Client: This site is mostly greasy and aromatic helix surface, with charged residues at its margins. How does a binder cover so much hydrocarbon and still satisfy the polar groups? The target is a lysophospholipid acyltransferase from Bacteroidota, possibly just one domain.

Target: MSSWKGKTRGGLLGYKIFIYVLNKLGLNAAYALLRVVSAYFVVSAPKATASIYRYFRQIWHYSRWRSLRSVFKNYYVFGQTLIDKIAIGSGAVRNFEYTTEGVEHLKTLKDTGGIIISAHLGNWEIAGLMLDRIDLTTNILIFEAEHEKIKQYLENVMSDRKVNIIPIKQDLSHIFKINMAIRNKEIVCMHGDRFTDGSRVAEKMFMGQNAYFPLGPFAIVSKLKVPYSFAYALRGKKRKYELSATPIQTDSGTAHEVLDDYVLNLEEKLKQYPLQWFNYYDFWSNDVRGAIIE

Starting minibinder: MSPEDEREFRALLRIMSRFLSPDELREFERLFRKAYDNLEDRPKRIRALSELYRFLKRANGGSVPGYIIFNAVDFLGSFVPEE

A model of the two together, with the target as the first chain:
């Protein structure tokens, strides 16, 4: 059991500190605090630091110092995505600009429902907030282990929005809920870049090296024959978010073919925003932790 | 460190000087160089980073800025899995 002195305590007091700074001193003051916090996090989180350091060394071939500086910058922009969500959700700051590329494609989902697949790249929750503005009921698929923390956050931020949570469960009840949501012409959002023990995975060439991806999201798309898109919200300079969505695909092939398209699209986005990769484990590891390679 | 890396490191030290006393900054420099020299050796990197973090907690843990910083670090950490 972790204690607040030796392990994470859920971060409640730290959350309150950032809220106080944000509300009393503004967004730039919260970012100033975050710069210091991110520097300390480089040393306080040695496993995450090792994983992200390797990402910059192995995938991007950065020098040692550049890789270390990039770990700091990665933590800083990660923290910015957290603070930005709080600021936008509370209405305390309206200084964010948004640009869109292909987001108009998603409007056709009002007539059909559909699946949006994203990744732990950028600020996917900001994209979800923008979908709510067009009056689409959105269902977010999350792992059961993270359900409690995410549920509390979303309830605080999205209390007057049409957003539901579908936890991924061992009994596969989430598949039934996904099918019902699509029948009701609703949106289902899921991530394609993480898997759990015992999951079915596939090996794909990603950023020039083999990595494993879950098959589940792509099998759901393929079997249900639902419209789908890949979407992201990437943080630009000066409080700008670049929202993007691919054209709606209605003619899916196999799960592997949908996954191949996802990997190519993910590569394109990652190459534009190398600092916004928030998978804090060795993503290109051959250790699949009991997953079933297909 | 290379001359370019030394320039970047000095920029980091200027930032840290806003939060550490001169004696603490000298110790930070020593521990950081130890961690940097061992970045490619996983056991030594983890040990050196842990030593540096314990120093920073001792140096600032009892102050109001330290209390703020380390609790804010915990907030960020709550979104990063532990292994």

Consultant: It needs close nonpolar fits, with polar side chains placed where they find partners. All structures and binding changes here are computed, and none is confirmed by measurement. Each mutant is compared with the incumbent, the best design so far.

Client: What about N71F, in the binder's fourth helix?

Consultant: Asn71 rests against target Leu13. The mutant is predicted to bind far worse. No reliable binding pose emerges, perhaps because the ring needs more room than the amide.

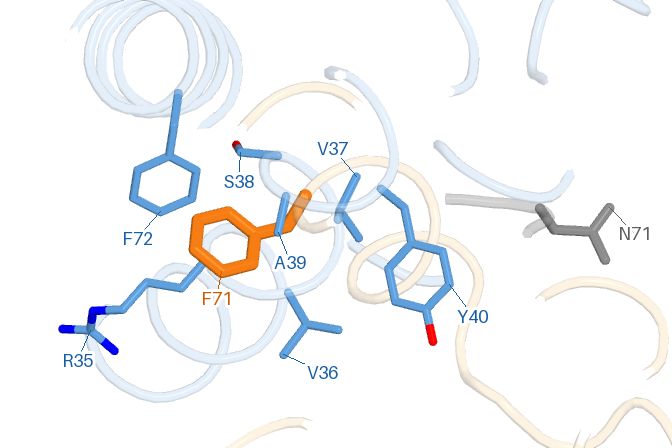
N71F overlaid on the incumbent's pose near target Val36, Val37 and Tyr40, with the old side chain gray, the new one orange and target residues blue. In every panel, a dashed line is a polar contact in that particular model; some don't hold up in repeat predictions, and the text doesn't count them.

Client: And Y53L, in the third helix?

Consultant: Binder Tyr53 covers target Val43 and Ser44. Leucine comes out far behind in the prediction. Its placement is uncertain, but it probably cannot replace the ring's broad face.

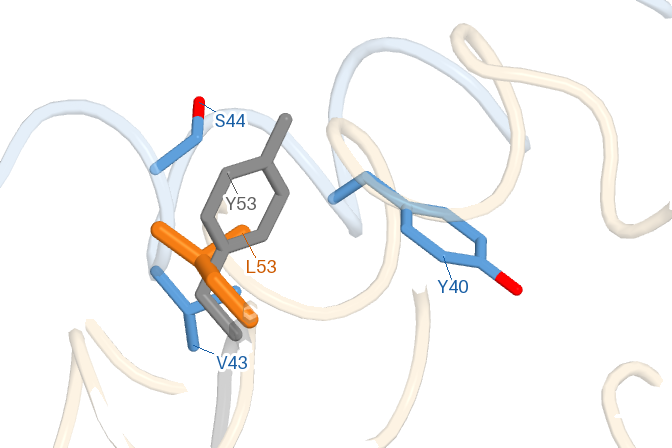
Y53L overlaid on the incumbent's pose, with target Tyr40, Val43 and Ser44.

Client: What does L39I do?

Consultant: Leu39, in a binder loop, touches target Tyr53 and Leu68. The mutation is predicted to be very damaging, leaving no trustworthy complex. Branching closer to the backbone may disturb the loop.

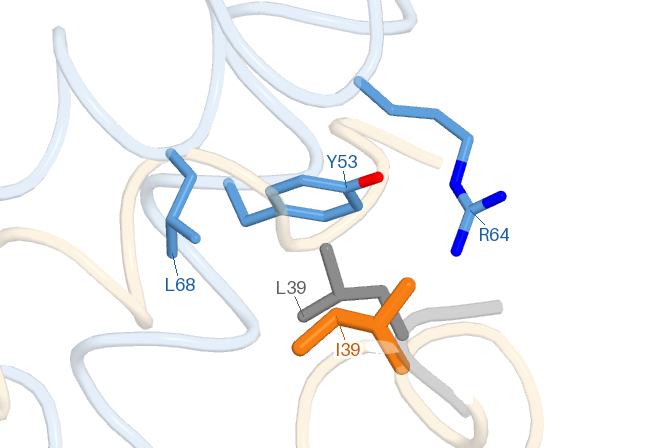
L39I overlaid on the incumbent's pose, with target Tyr53, Arg64 and Leu68.

Client: How about L49Y?

Consultant: Leu49, in the binder's third helix, meets target Val43 and Pro46. Tyrosine badly underperforms in silico. The model cannot settle on a pose, and the ring may be too large for this spot.

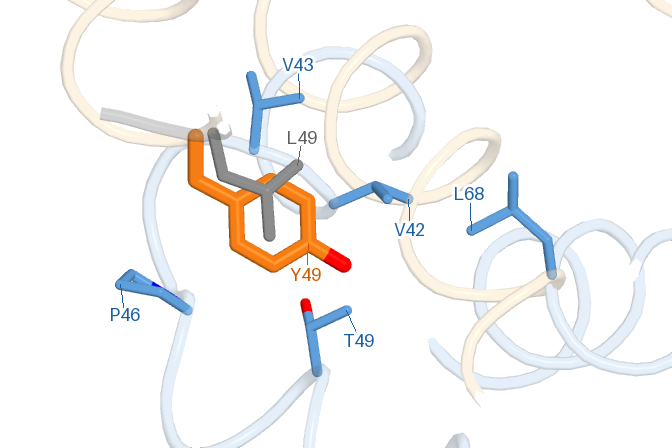
L49Y overlaid on the incumbent's pose, with target Val43, Pro46 and Thr49.

Client: And E8L, in the first helix?

Consultant: Binder Glu8 lies along target Trp65. Leucine is predicted to impair binding severely. There is no dependable pose, and the original contact does not explain the loss, since leucine ordinarily suits an indole ring.

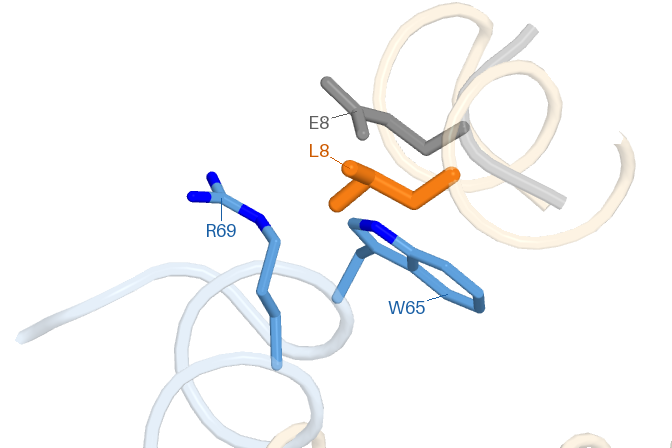
E8L overlaid on the incumbent's pose, with target Trp65 and Arg69.

Client: What happens with L76I?

Consultant: Leu76, in the binder's fourth helix, contacts target Phe41 and Phe78. The prediction puts isoleucine far behind, with its docking unresolved. Its branch beside the backbone may fit poorly against these rings.

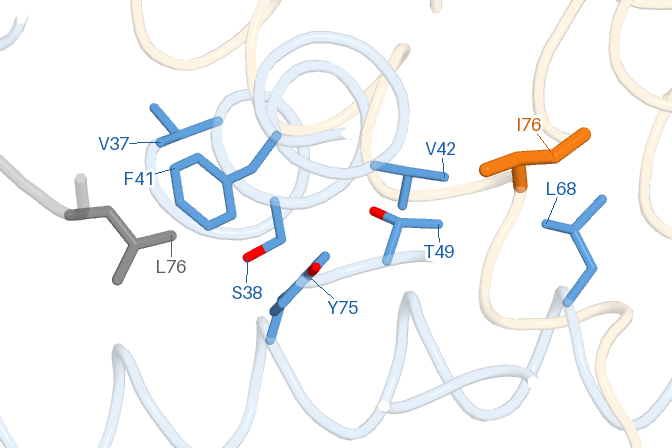
L76I overlaid on the incumbent's pose, with target Val37, Phe41 and Tyr75.

Client: And L52I?

Consultant: Leu52, in the binder's third helix, leans on target Val43. This mutant is predicted to bind much worse and has no convincing pose. The residues are isomers, so shape or isoleucine's weaker helix preference may be responsible.

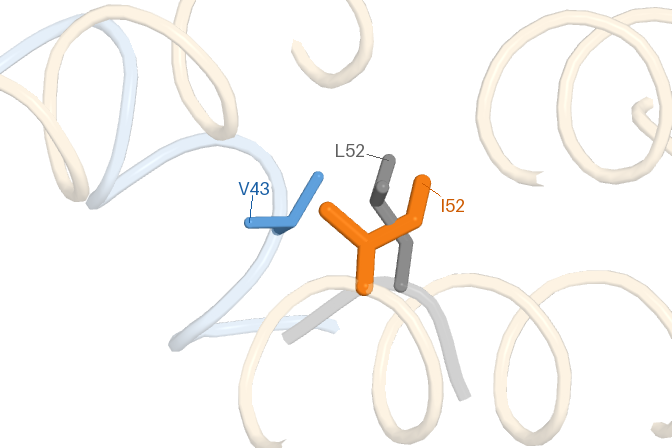
L52I overlaid on the incumbent's pose, with target Val43.

Client: What about L49N?

Consultant: This replaces the leucine against target Val43 and Pro46. Asparagine is predicted to be highly damaging, again without a credible complex. Together with the tyrosine result, that suggests this nonpolar patch prefers a medium-sized hydrocarbon.

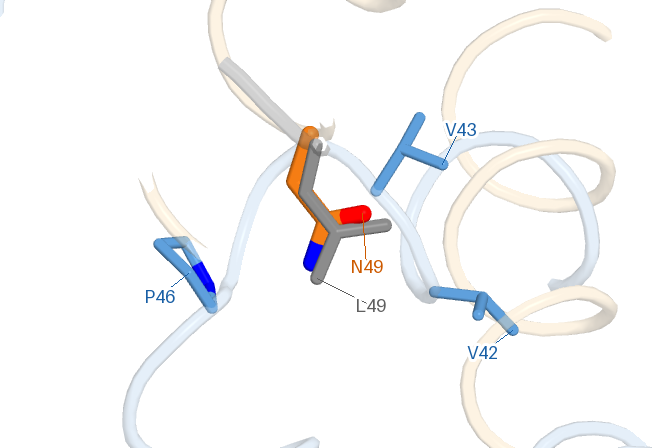
L49N overlaid on the incumbent's pose, with target Val42, Val43 and Pro46.

Client: How does F9M fare?

Consultant: Phe9, in the binder's first helix, sits against target Trp65. Methionine outperforms it in silico, and this mutant becomes the incumbent. Met9 only grazes Trp65, so the contacts do not explain the gain. A flexible chain might let its neighbors settle better.

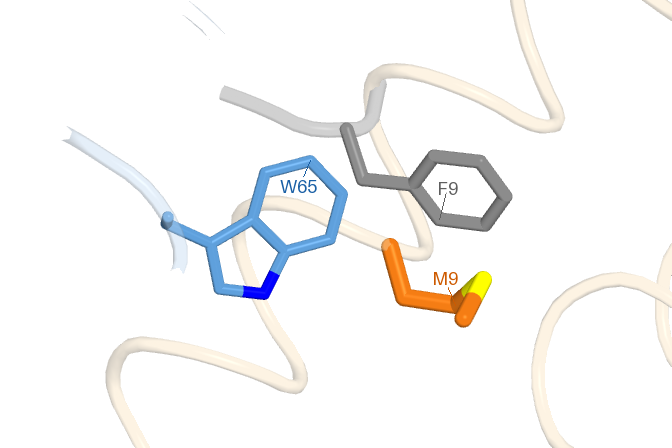
F9M beside target Trp65.

Client: And L76M on that background?

Consultant: Binder Leu76 touches target Phe41 and Phe78. Methionine comes out far behind in the prediction, so leucine stays. With no reliable pose, the cause is unclear.

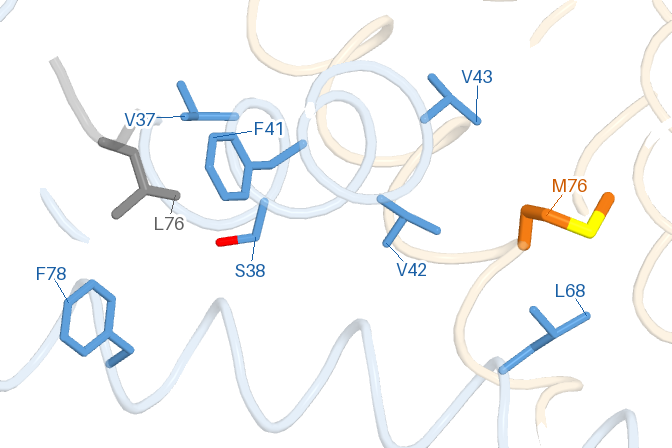
L76M overlaid on the incumbent's pose, with target Val37, Phe41 and Phe78.

Client: What does A11R do?

Consultant: Ala11, in the binder's first helix, makes no lasting contact with the target. Arginine is predicted to be tolerated, with no real change, and is not kept. It finds no stable partner either, which probably explains the indifference.

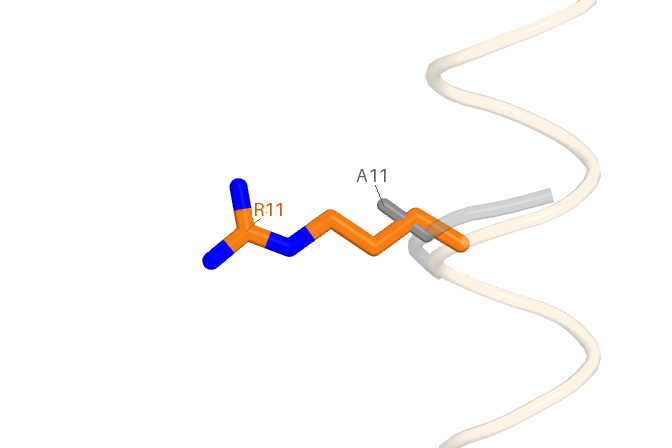
A11R, with no target residue close enough to draw.

Client: And N60Q?

Consultant: Asn60, in the binder's third helix, just brushes target Tyr40. The mutation is predicted to improve binding and joins F9M in the incumbent. Gln60 lies against Tyr40 and hydrogen-bonds to it, probably because the extra methylene brings the amide within reach.

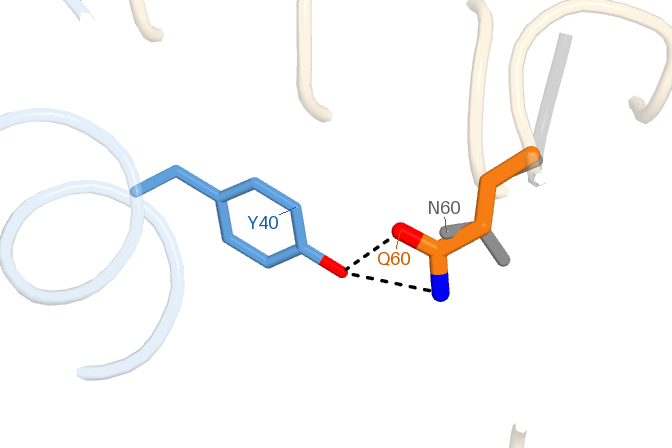
N60Q beside target Tyr40.

Client: What about L76M with Gln60 present?

Consultant: Binder Leu76 still contacts target Phe41 and Phe78. This time methionine comes out level in the prediction, and leucine is retained. Met76 keeps Phe41 and trades Phe78 for target Tyr75, while binder Glu83 gains contact with target Lys47. Methionine can apparently fit, so its earlier loss may reflect the background or an uncertain prediction.

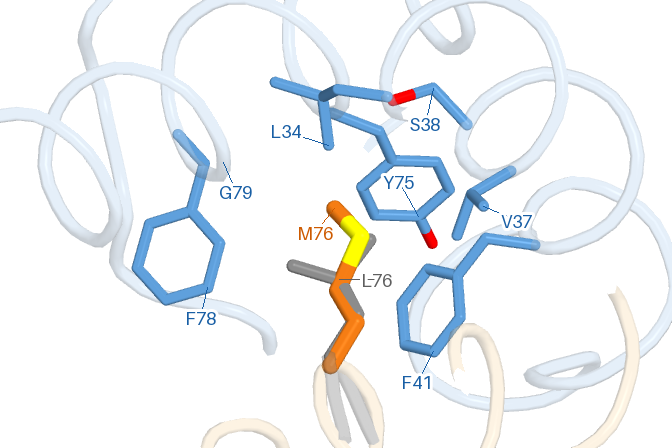
L76M among target Phe41, Tyr75 and Phe78.

Client: How about E40D?

Consultant: Glu40, in a binder loop, forms salt bridges with target Arg57 and Arg64, and both touches and hydrogen-bonds to target Tyr53. The mutant is predicted to bind about equally well, so glutamate stays. Asp40 loses the packing but keeps the hydrogen bond and salt bridges, suggesting that the carboxylate matters more than chain length.

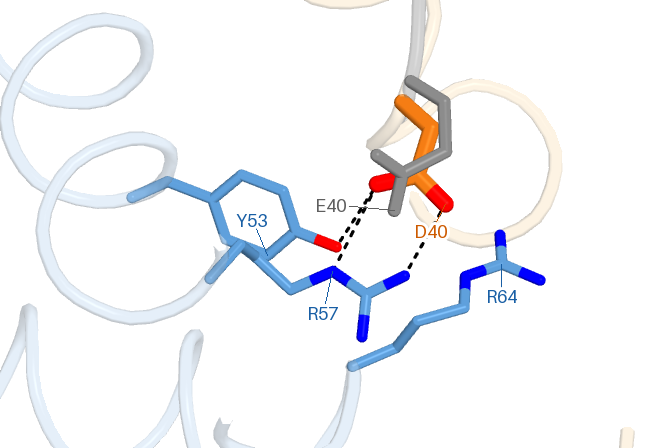
E40D with target Tyr53, Arg57 and Arg64.

Client: And R45K?

Consultant: Arg45, in the binder's third helix, rests on target Ala50 and hydrogen-bonds to its backbone. Lysine is predicted to be advantageous and is carried forward. It keeps the Ala50 contact but loses the hydrogen bond, so the contacts offer no clear reason. Its slimmer tip may be easier to accommodate.

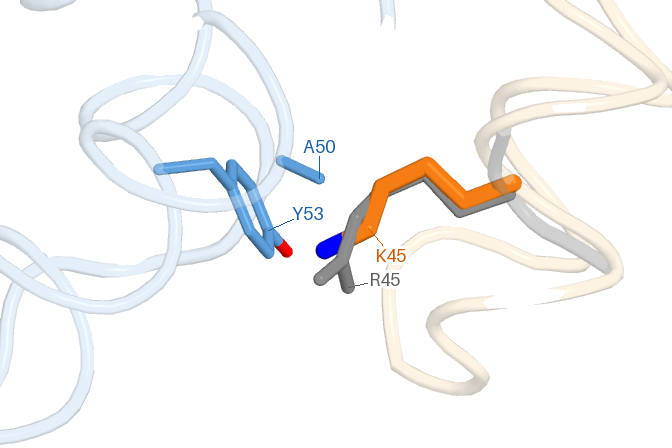
R45K with target Ala50 and Tyr53.

Client: What happens with G77L?

Consultant: Gly77, in the binder's fourth helix, scarcely reaches target Phe41. Leucine performs about the same in silico and is not adopted. It contacts target Phe41 and Ala45. Binder Ile68 gains target Ile17, and binder Glu83 gains a backbone hydrogen bond with target Lys47. However, binder Leu76 exchanges target Phe78 for Phe18, so the rearrangement may offset the added contact.

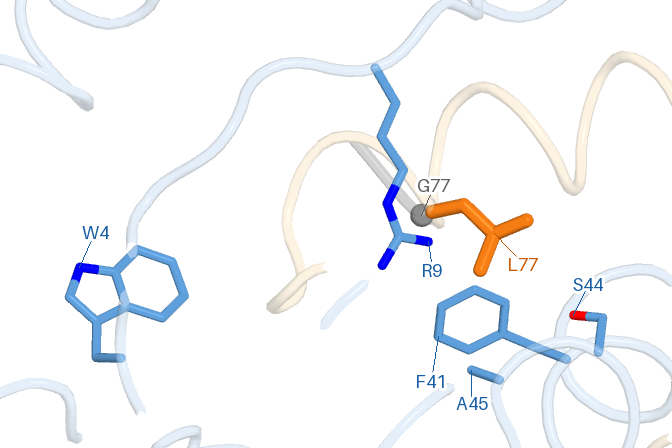
G77L with target Phe41, Ser44 and Ala45.

Client: Which design is best overall?

Consultant: The one combining F9M, N60Q and R45K. It is predicted to bind far better than the start, with a confidently modelled interface.

Final sequence: MSPEDEREMRALLRIMSRFLSPDELREFERLFRKAYDNLEDRPKKIRALSELYRFLKRAQGGSVPGYIIFNAVDFLGSFVPEE

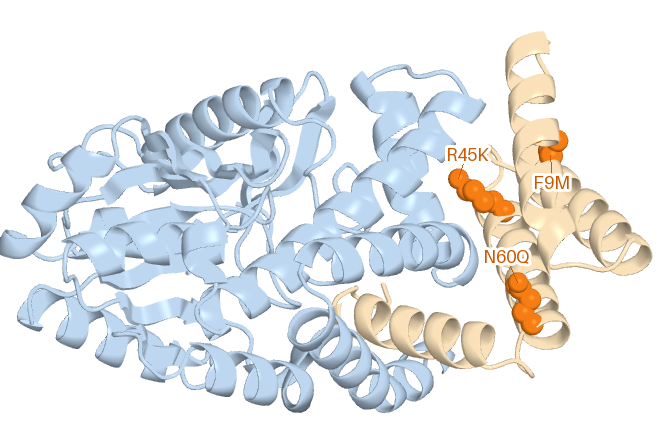
The final complex, with the target pale blue, the binder pale orange and the changed side chains as orange spheres.

Client: So what does this target want from a binder?

Consultant: The predictions favor a closely fitted hydrophobic center. Binder Leu49, Leu52 and Tyr53 surround target Val43, while binder Phe75, Leu76 and Phe79 cover an aromatic patch including target Phe18, Phe41 and Phe78. Binder Leu39 meets target Tyr53, and binder Glu8, Phe32 and Tyr36 meet target Trp65, with methionine preferred at binder position 9.

Among the binder's polar positions, the predictions favor a carboxylate at 40 facing target Arg57, glutamine at 60 reaching target Tyr40, and lysine at 45 beside target Ala50. They disfavor isoleucine at 39, 52 or 76, tyrosine or asparagine at 49, phenylalanine at 71, and leucine at 8 or 53. Even on this greasy surface, added hydrophobic bulk brings no predicted gain in these mutants, so match shape and reach first.